# Side-chain swaps in a minibinder against 7,8-dihydroneopterin aldolase

The target was 7,8-dihydroneopterin aldolase from Bacteroidota.

Target sequence: MKGVVKIKNMRVYAFHGCLKEESKIGGDYLVNLRAYCNLAAAAETDSLEETANYTQLAKIITKEMATKSKLLESVAKRIINSCLKDVKVVERVVVEISKINPPINADVEAVMVLLEGRRS

Starting binder sequence: GERARVRISMHPKEGAALVNVPSEDGKSNAVAFVPLSNVSASDDGVVRFRDVKLRYADGSERTVDFTVPAIPDFVTRQGPTEEFNVRLQ

A model of the two together, with the target as the first chain:
């Protein structure tokens, strides 16, 4: 049995970006994550040990977003890799990181990156 | 003073606000990081931004003041980004 565990619009304050002010002041981010899982064992046993624990996924996002990076791609890669490493039922992760009201010379509400990773 | 639309994100723990000012044609945007020491609220709730140093894509700068309507706990509240129509001075 295959399934998806989702985290929708997780608000994170973080200090990513190339501008000096971004690293000092930080900014508002939204993180969206989909973890594609084999959930057969969890569905049969009603066991938290057999599922993708969404609390664990959120903790990974918090940890990796707390480490400053110039590129959002670097943060997204760390989140994907940590999810695949630490959450054994997860086979594929899609993560989207949005920087809200970014300090760029274009009229945008947000800029975002979307990355996908699979267990090799 | 000209009219402008401003998009403001308050970061009170870090002592600053991020201010974006899109152009009227929507093709460009000026950016300012405003220290909260330059932001004050009156008892009637009007919030004044002083010495806002706008930076444009060509590297030019312009310093302006503006006011926005009351936002409760504006200086202490981490909240969503908000837009206002203001007059730049």
């Amino acid at each position: 049995m295959k399934g998806v565990v989702k985290i929708k619009n997780m608000r994170v304050y973080a200090f990513h970006g190339c501008l000096k002010e971004e690293s000092k002041i930080g900014g508002d981010y939204l993180v969206n994550l989909r973890a594609y899982c084999n959930l057969a064992a969890a569905a049969e046993t009603d066991s938290l040990e057999e599922t993708a624990n969404y609390t664990q996924l959120a903790k990974i996002i918090t940890k990796e977003m707390a480490t400053k990076s110039k590129l959002l791609e670097s943060v997204a890669k760390r989140i994907i890799n940590s999810c695949l490493k630490d959450v054994k039922v997860v086979e594929r992760v899609v993560v989207e990181i949005s920087k809200i009201n970014p300090p760029i010379n274009a009229d945008v509400e947000a800029v975002m990156v979307l990355l996908e990773g699979r267990r090799s | 003073g000209e009219r402008a639309r401003v998009r403001i994100s308050m970061h009170p723990k870090e002592g600053a606000a991020l201010v974006n000012v899109p152009s009227e044609d929507g093709k460009s945007n000026a950016v300012a990081f405003v220290p909260l020491s330059n932001v004050s609220a009156s008892d009637d709730g009007v919030v004044r931004f002083r010495d806002v140093k706008l930076r444009y894509a060509d590297g030019s700068e312009r310093t302006v003041d503006f006011t926005v309507p009351a936002i409760p706990d504006f200086v202490t509240r981490q909240g969503p980004t908000e837009e206002f129509n203001v007059r730049l001075q």

All structures here were computed models, and the binding outcomes were predicted from them rather than measured.

## Trial 1: Ser28→Asn/Phe33→His

The Ser28→Asn/Phe33→His variant showed a large loss of predicted affinity. Phe33, on the binder's third strand, had rested against target Glu21, Ile25 and Pro103, while loop residue Ser28 only grazed target Asn105 and Asp107. The variant could not be placed reliably. Losing the hydrophobic ring seemed the likelier cause, but neither swap was tested alone.

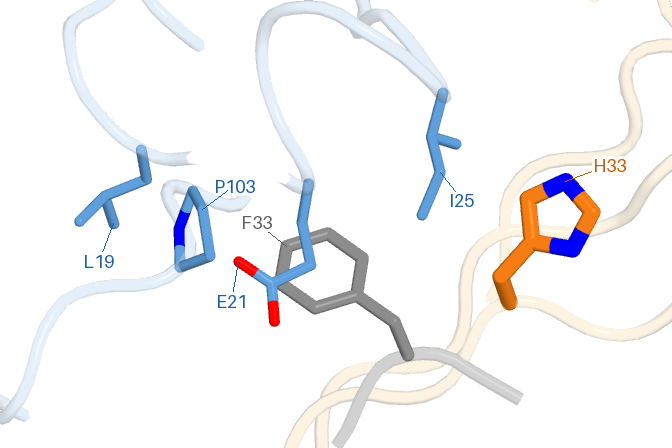
Phe33→His, with the old side chain gray, the new one orange, and target Leu19, Glu21, Ile25 and Pro103 blue. These views use one predicted model apiece and draw its polar contacts as dashes; some don't hold up in repeat predictions, and the text doesn't count them.

## Trial 2: His11→Lys

His11→Lys in the binder was expected to leave affinity about the same. On the first strand, histidine had hydrogen-bonded to target Tyr13 and touched Ile25 and Gly27. Lysine kept Ile25 and formed a salt bridge with target Asp28, but binder Asn20 and Gln78 lost hydrogen bonds. Gains and losses apparently cancelled, and the starting design stayed.

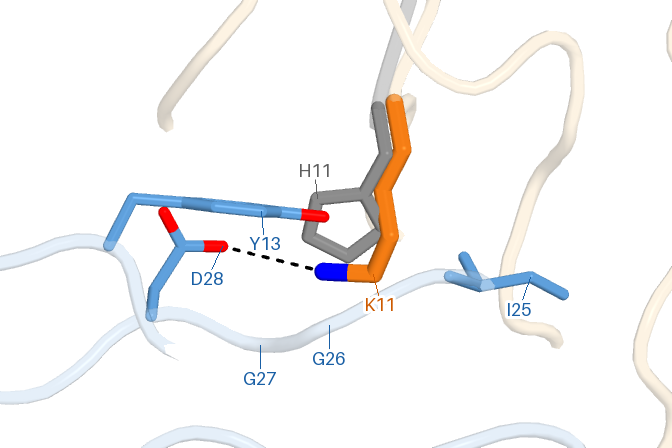
His11→Lys beside target Tyr13, Ile25, Gly27 and Asp28.

## Trial 3: Asn20→Ile

The modelled interface after Asn20→Ile was far less stable. From the binder's second strand, asparagine had hydrogen-bonded to target Asn101 and the backbone of Pro102. An isoleucine side chain cannot make such bonds, which probably explained why no dependable binding arrangement emerged. The swap was dropped.

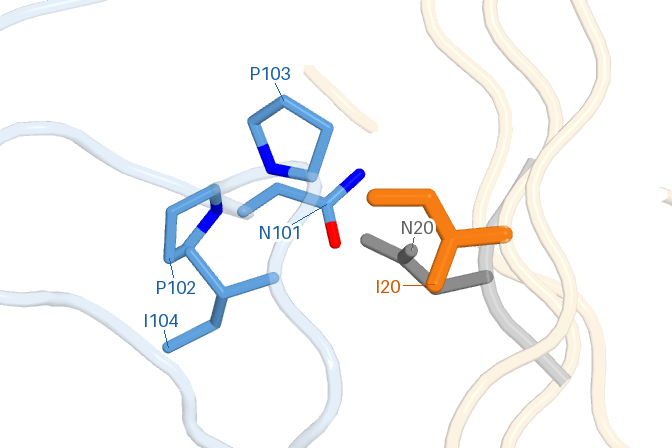
Asn20→Ile beside target Asn101, Pro102, Pro103 and Ile104.

## Trial 4: Pro22→Arg

Compared with the running best, the Pro22→Arg variant was expected to bind more tightly. Proline, on the second strand, had simply leaned on target Asp107; arginine kept that contact and added a salt bridge. Nearby, binder Arg7 and Asn20 gained hydrogen bonds to target Asn101, while binder Arg5 lost its bridge to Asp107 and contacts with target Ile104 fell away. The new charge pairing and hydrogen bonds presumably outweighed the losses. Arg22 was carried forward.

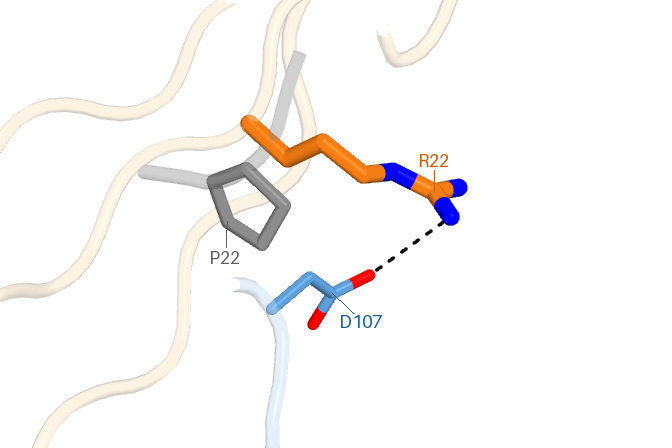
Pro22→Arg beside target Asp107.

## Trial 5: Phe33→Tyr

With Phe33→Tyr, the complex was predicted to form more readily. Both rings lay against target Glu21, Ile25 and Pro103, and tyrosine gave up a contact with target Leu19. Its hydroxyl made no evident hydrogen bond, so the contacts did not explain the gain. Tyr33 joined the running best.

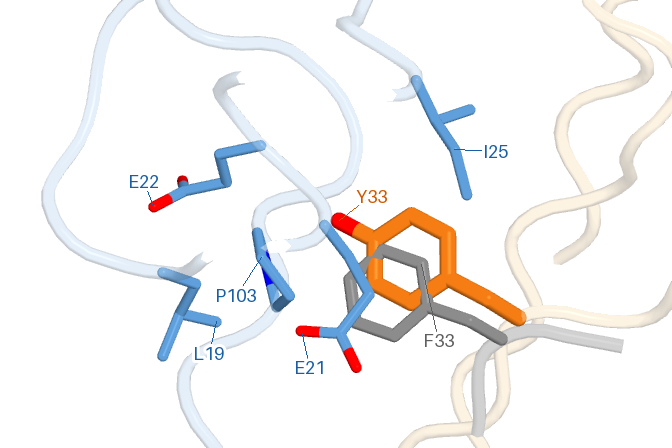
Phe33→Tyr among target Leu19, Glu21, Ile25 and Pro103.

## Trial 6: Val31→Thr

Val31→Thr brought a loss of predicted affinity. Valine, on the third strand, had touched target Pro103 and Asn105, whereas threonine reached only Pro103. Binder Asn29 also lost its hydrogen bond to Asn105, and binder Ala57 its contact there. The similarly shaped but more polar side chain apparently loosened the hold on this target loop, and valine stayed.

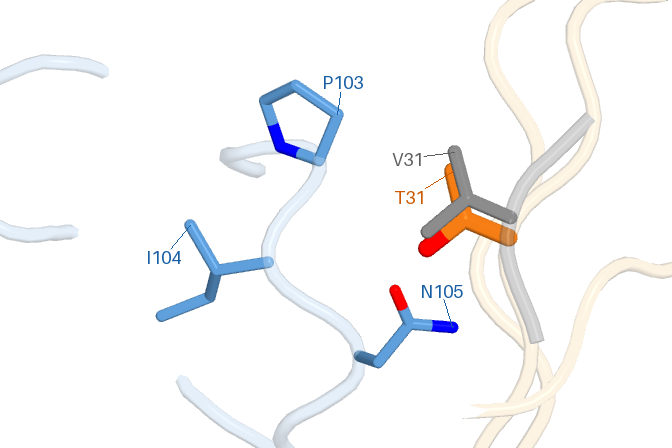
Val31→Thr beside target Pro103, Ile104 and Asn105.

## Trial 7: Val31→Gln

Val31→Gln in the binder was expected to lower affinity sharply. Glutamine kept target Pro103 and hydrogen-bonded to the backbone of Ile104, but lost Asn105. The new bond may have been poor payment for confining a flexible, polar side chain. The swap was discarded.

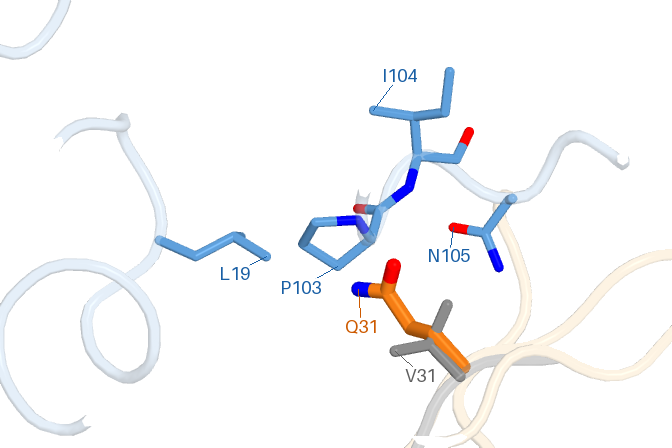
Val31→Gln beside target Leu19, Pro103, Ile104 and Asn105.

## Trial 8: Val31→Leu

After Val31→Leu, the interface was predicted to be less stable. Leucine touched target Pro103 but not Asn105, and binder Asn20 lost its bond to the backbone of target Asn101. Hydrophobicity alone seemed insufficient here, and the running best was unchanged.

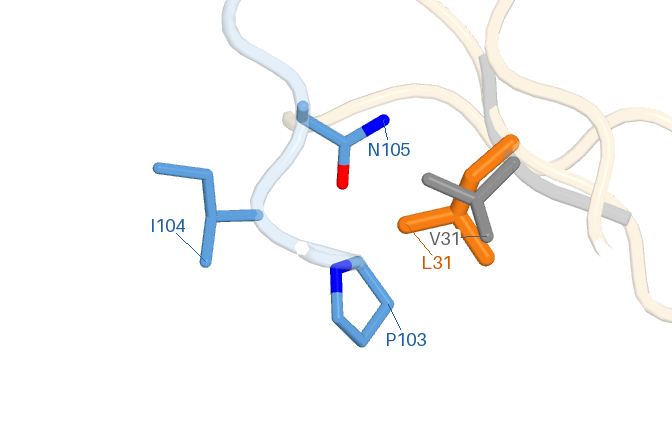
Val31→Leu beside target Pro103, Ile104 and Asn105.

## Trial 9: Val31→Pro

The Val31→Pro variant was expected to bind more weakly than the running best. Proline kept target Pro103 and traded Asn105 for Ile104, while binder Arg7 and Asn20 lost hydrogen bonds to target Asn101. Lacking a backbone amide hydrogen, proline may also have disturbed the strand. It was not kept.

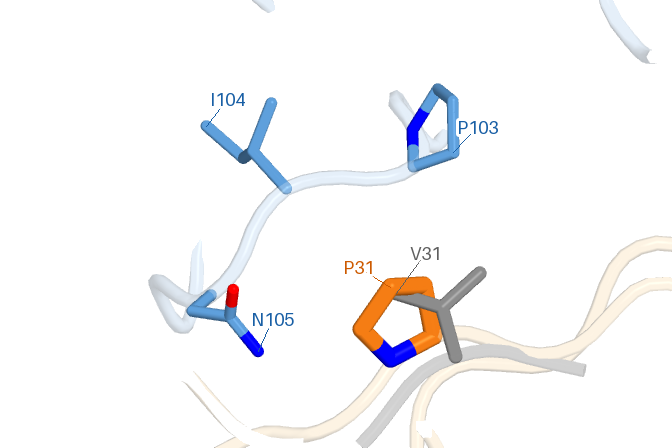
Val31→Pro beside target Pro103, Ile104 and Asn105.

## Trial 10: Val31→Tyr/Thr81→Pro

With Val31→Tyr/Thr81→Pro, the complex was predicted to assemble more readily. Tyrosine preserved valine's contacts with target Pro103 and Asn105 and reached Leu19 as well. In a binder loop, Pro81 kept threonine's contact with target Asn101 and added Ile100. Either swap could have helped by covering more hydrophobic surface, so neither could take sole credit. Both were carried forward.

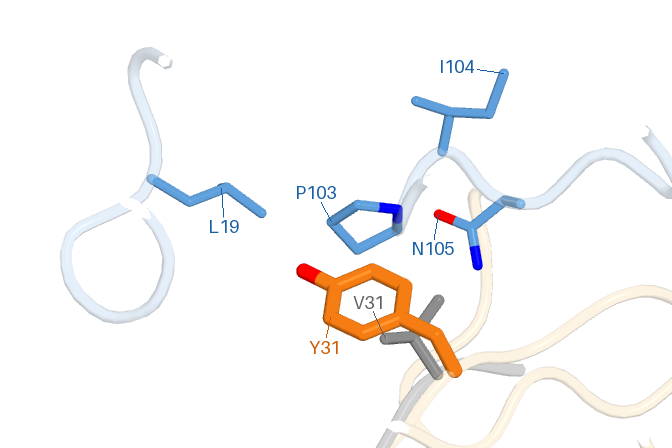
Val31→Tyr beside target Leu19, Pro103, Ile104 and Asn105.

## Trial 11: His11→Lys

His11→Lys gave a gain in predicted affinity. In this running best, histidine merely touched target Tyr13, and lysine replaced that with a salt bridge to target Asp28. The same swap had been neutral in trial 2, perhaps because histidine then had a hydrogen bond and broader packing to surrender. Lys11 was kept.

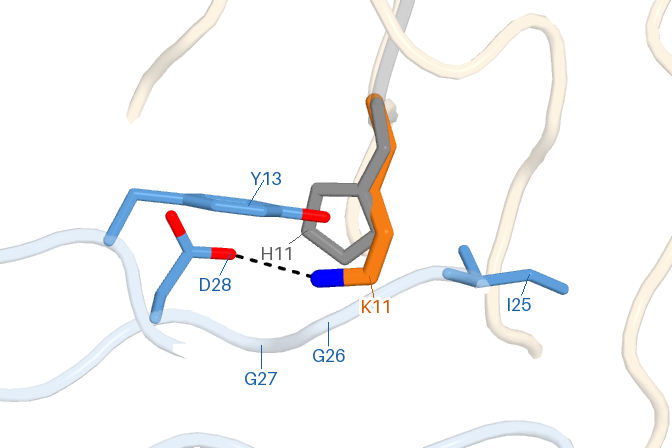
His11→Lys beside target Tyr13, Ile25, Gly27 and Asp28.

## Trial 12: Tyr33→Phe

Tyr33→Phe in the binder was expected to leave affinity essentially intact. Either ring covered target Glu21, Ile25 and Pro103. Tyrosine's earlier advantage did not show in this background, suggesting that the ring mattered more than the hydroxyl. Tyr33 stayed.

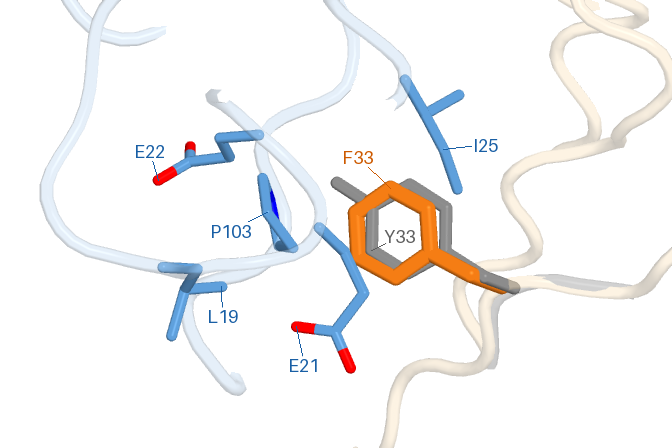
Tyr33→Phe among target Leu19, Glu21, Ile25 and Pro103.

## Trial 13: Glu14→Phe

The modelled interface after Glu14→Phe was about as stable as before. Glutamate, in a binder loop, had lain against target Tyr13 and Ile25, and phenylalanine added target Phe15. The extra aromatic contact brought no clear benefit, and the swap was not adopted.

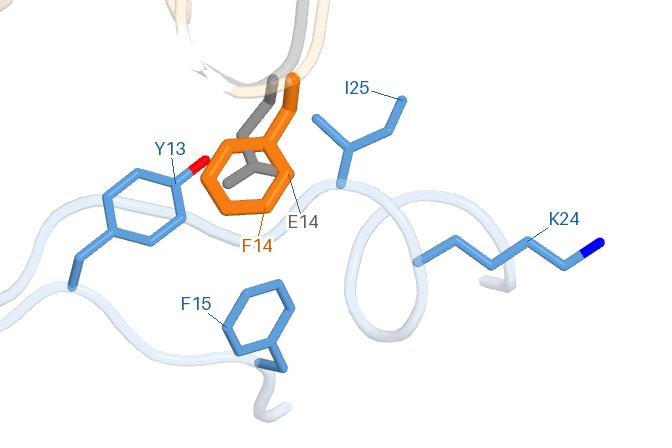
Glu14→Phe near target Tyr13, Phe15, Lys24 and Ile25.

## Trial 14: Arg55→Glu

Against the running best, the Arg55→Glu variant was expected to bind far more weakly. Arginine, on the sixth strand, had made a salt bridge with target Glu21 and a backbone hydrogen bond with target Asn105. Glutamate only brushed Asn105, and binder Asn20 and Asn29 lost hydrogen bonds to the same target loop. Repulsion from Glu21 plausibly unsettled the wider interface, and Arg55 stayed.

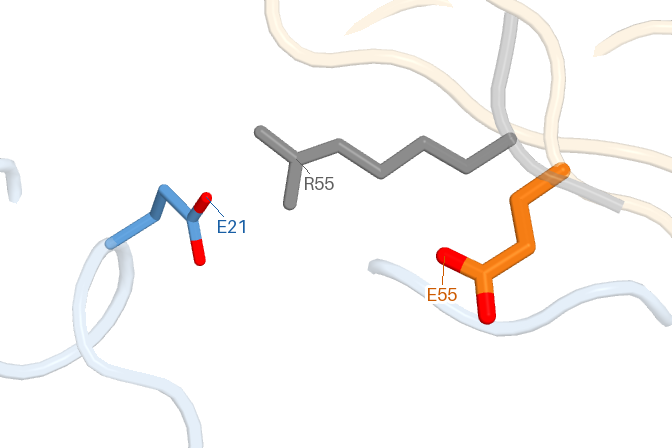
Arg55→Glu beside target Glu21.

## Trial 15: Ile8→Thr/Glu14→Met

With Ile8→Thr/Glu14→Met, the complex was predicted to form about as readily. Position 8, on the binder's first strand, scarcely reached target Asn101 with either side chain. Met14 kept target Tyr13 and Ile25 and added Phe15, as phenylalanine had, again without evident reward. Neither swap was kept.

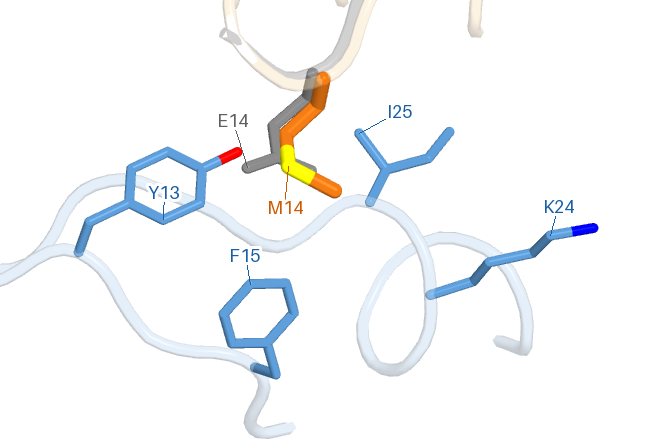
Glu14→Met near target Tyr13, Phe15, Lys24 and Ile25.

## Trial 16: Tyr33→Arg

Tyr33→Arg produced a large drop in predicted affinity. Tyrosine had covered target Glu21, Ile25 and Pro103, whereas the arginine variant found no convincing position on the target. Although Glu21 offered an opposite charge, a flexible cation was probably a poor substitute for a ring against Ile25 and Pro103. Tyrosine remained.

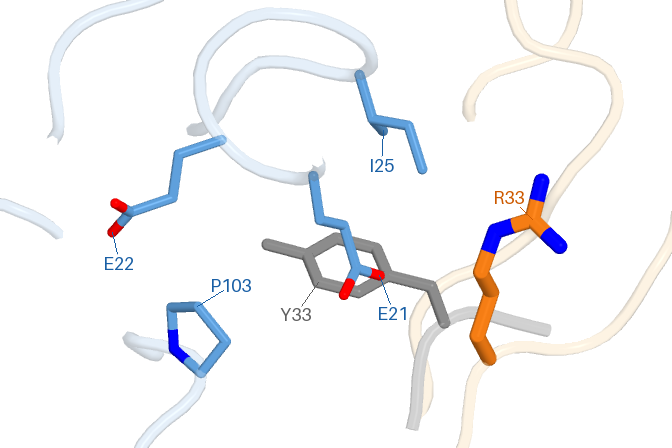
Tyr33→Arg among target Glu21, Glu22, Ile25 and Pro103.

## Trial 17: Asn29→His

Asn29→His in the binder was expected to leave affinity much as it was. Both third-strand residues made a backbone hydrogen bond with target Asn105 and touched Asn105 and Ala106; histidine also reached target Asp107. A backbone bond can survive a change of side chain, which may explain the tolerance. Asn29 stayed.

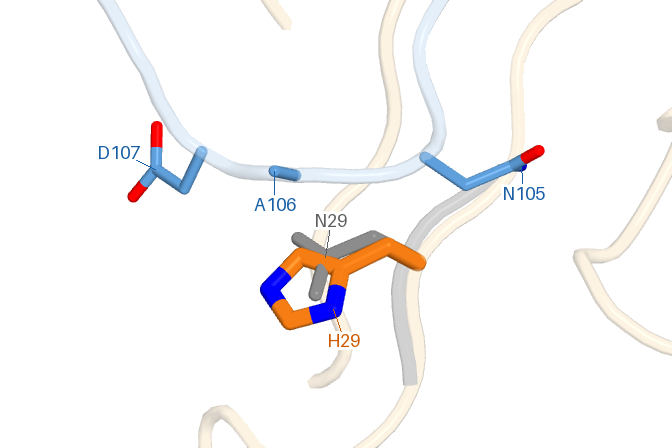
Asn29→His beside target Asn105, Ala106 and Asp107.

## The final design

The best design carried Pro22→Arg, Phe33→Tyr, Val31→Tyr, Thr81→Pro and His11→Lys. Its interface was modelled with confidence, and its predicted binding was far better than the starting design's.

Final sequence: GERARVRISMKPKEGAALVNVRSEDGKSNAYAYVPLSNVSASDDGVVRFRDVKLRYADGSERTVDFTVPAIPDFVTRQGPPEEFNVRLQ

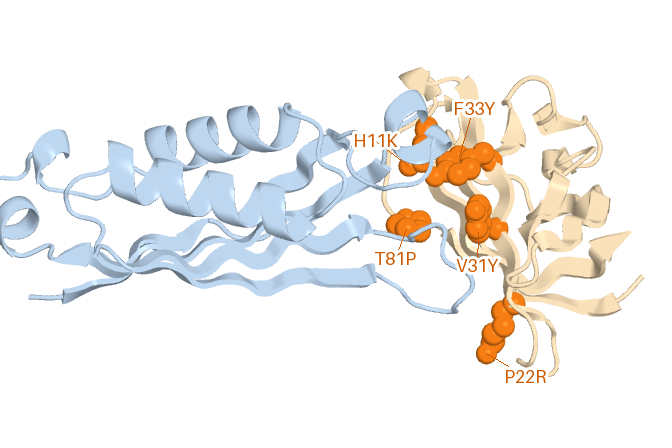
The whole final complex, with the target pale blue, the binder pale orange and the side chains that differ from the start as orange spheres.

## What this target wants from a binder

The predictions favored a close hold on the target loop from Ile100 to Val108. Binder Arg7, Ser9, Asn20, Asn29 and Arg55 supplied its hydrogen bonds, and position 20 appeared to need its polar amide. They also favored positive charges facing the target's acids: binder Arg7 and Arg22 at Asp107, Arg55 at Glu21 and, depending on background, Lys11 at Asp28.

For packing, they favored tyrosine or phenylalanine at binder position 33, over target Ile25 and Pro103. Position 31 did best when it touched both target Pro103 and Asn105, as valine did, and as tyrosine did in the company of binder Pro81.

The swaps to avoid in the binder were isoleucine at 20, glutamate at 55, arginine and possibly histidine at 33, and threonine, glutamine, leucine or proline at 31. Extra contacts from positions 14 and 29 were tolerated but brought no predicted gain.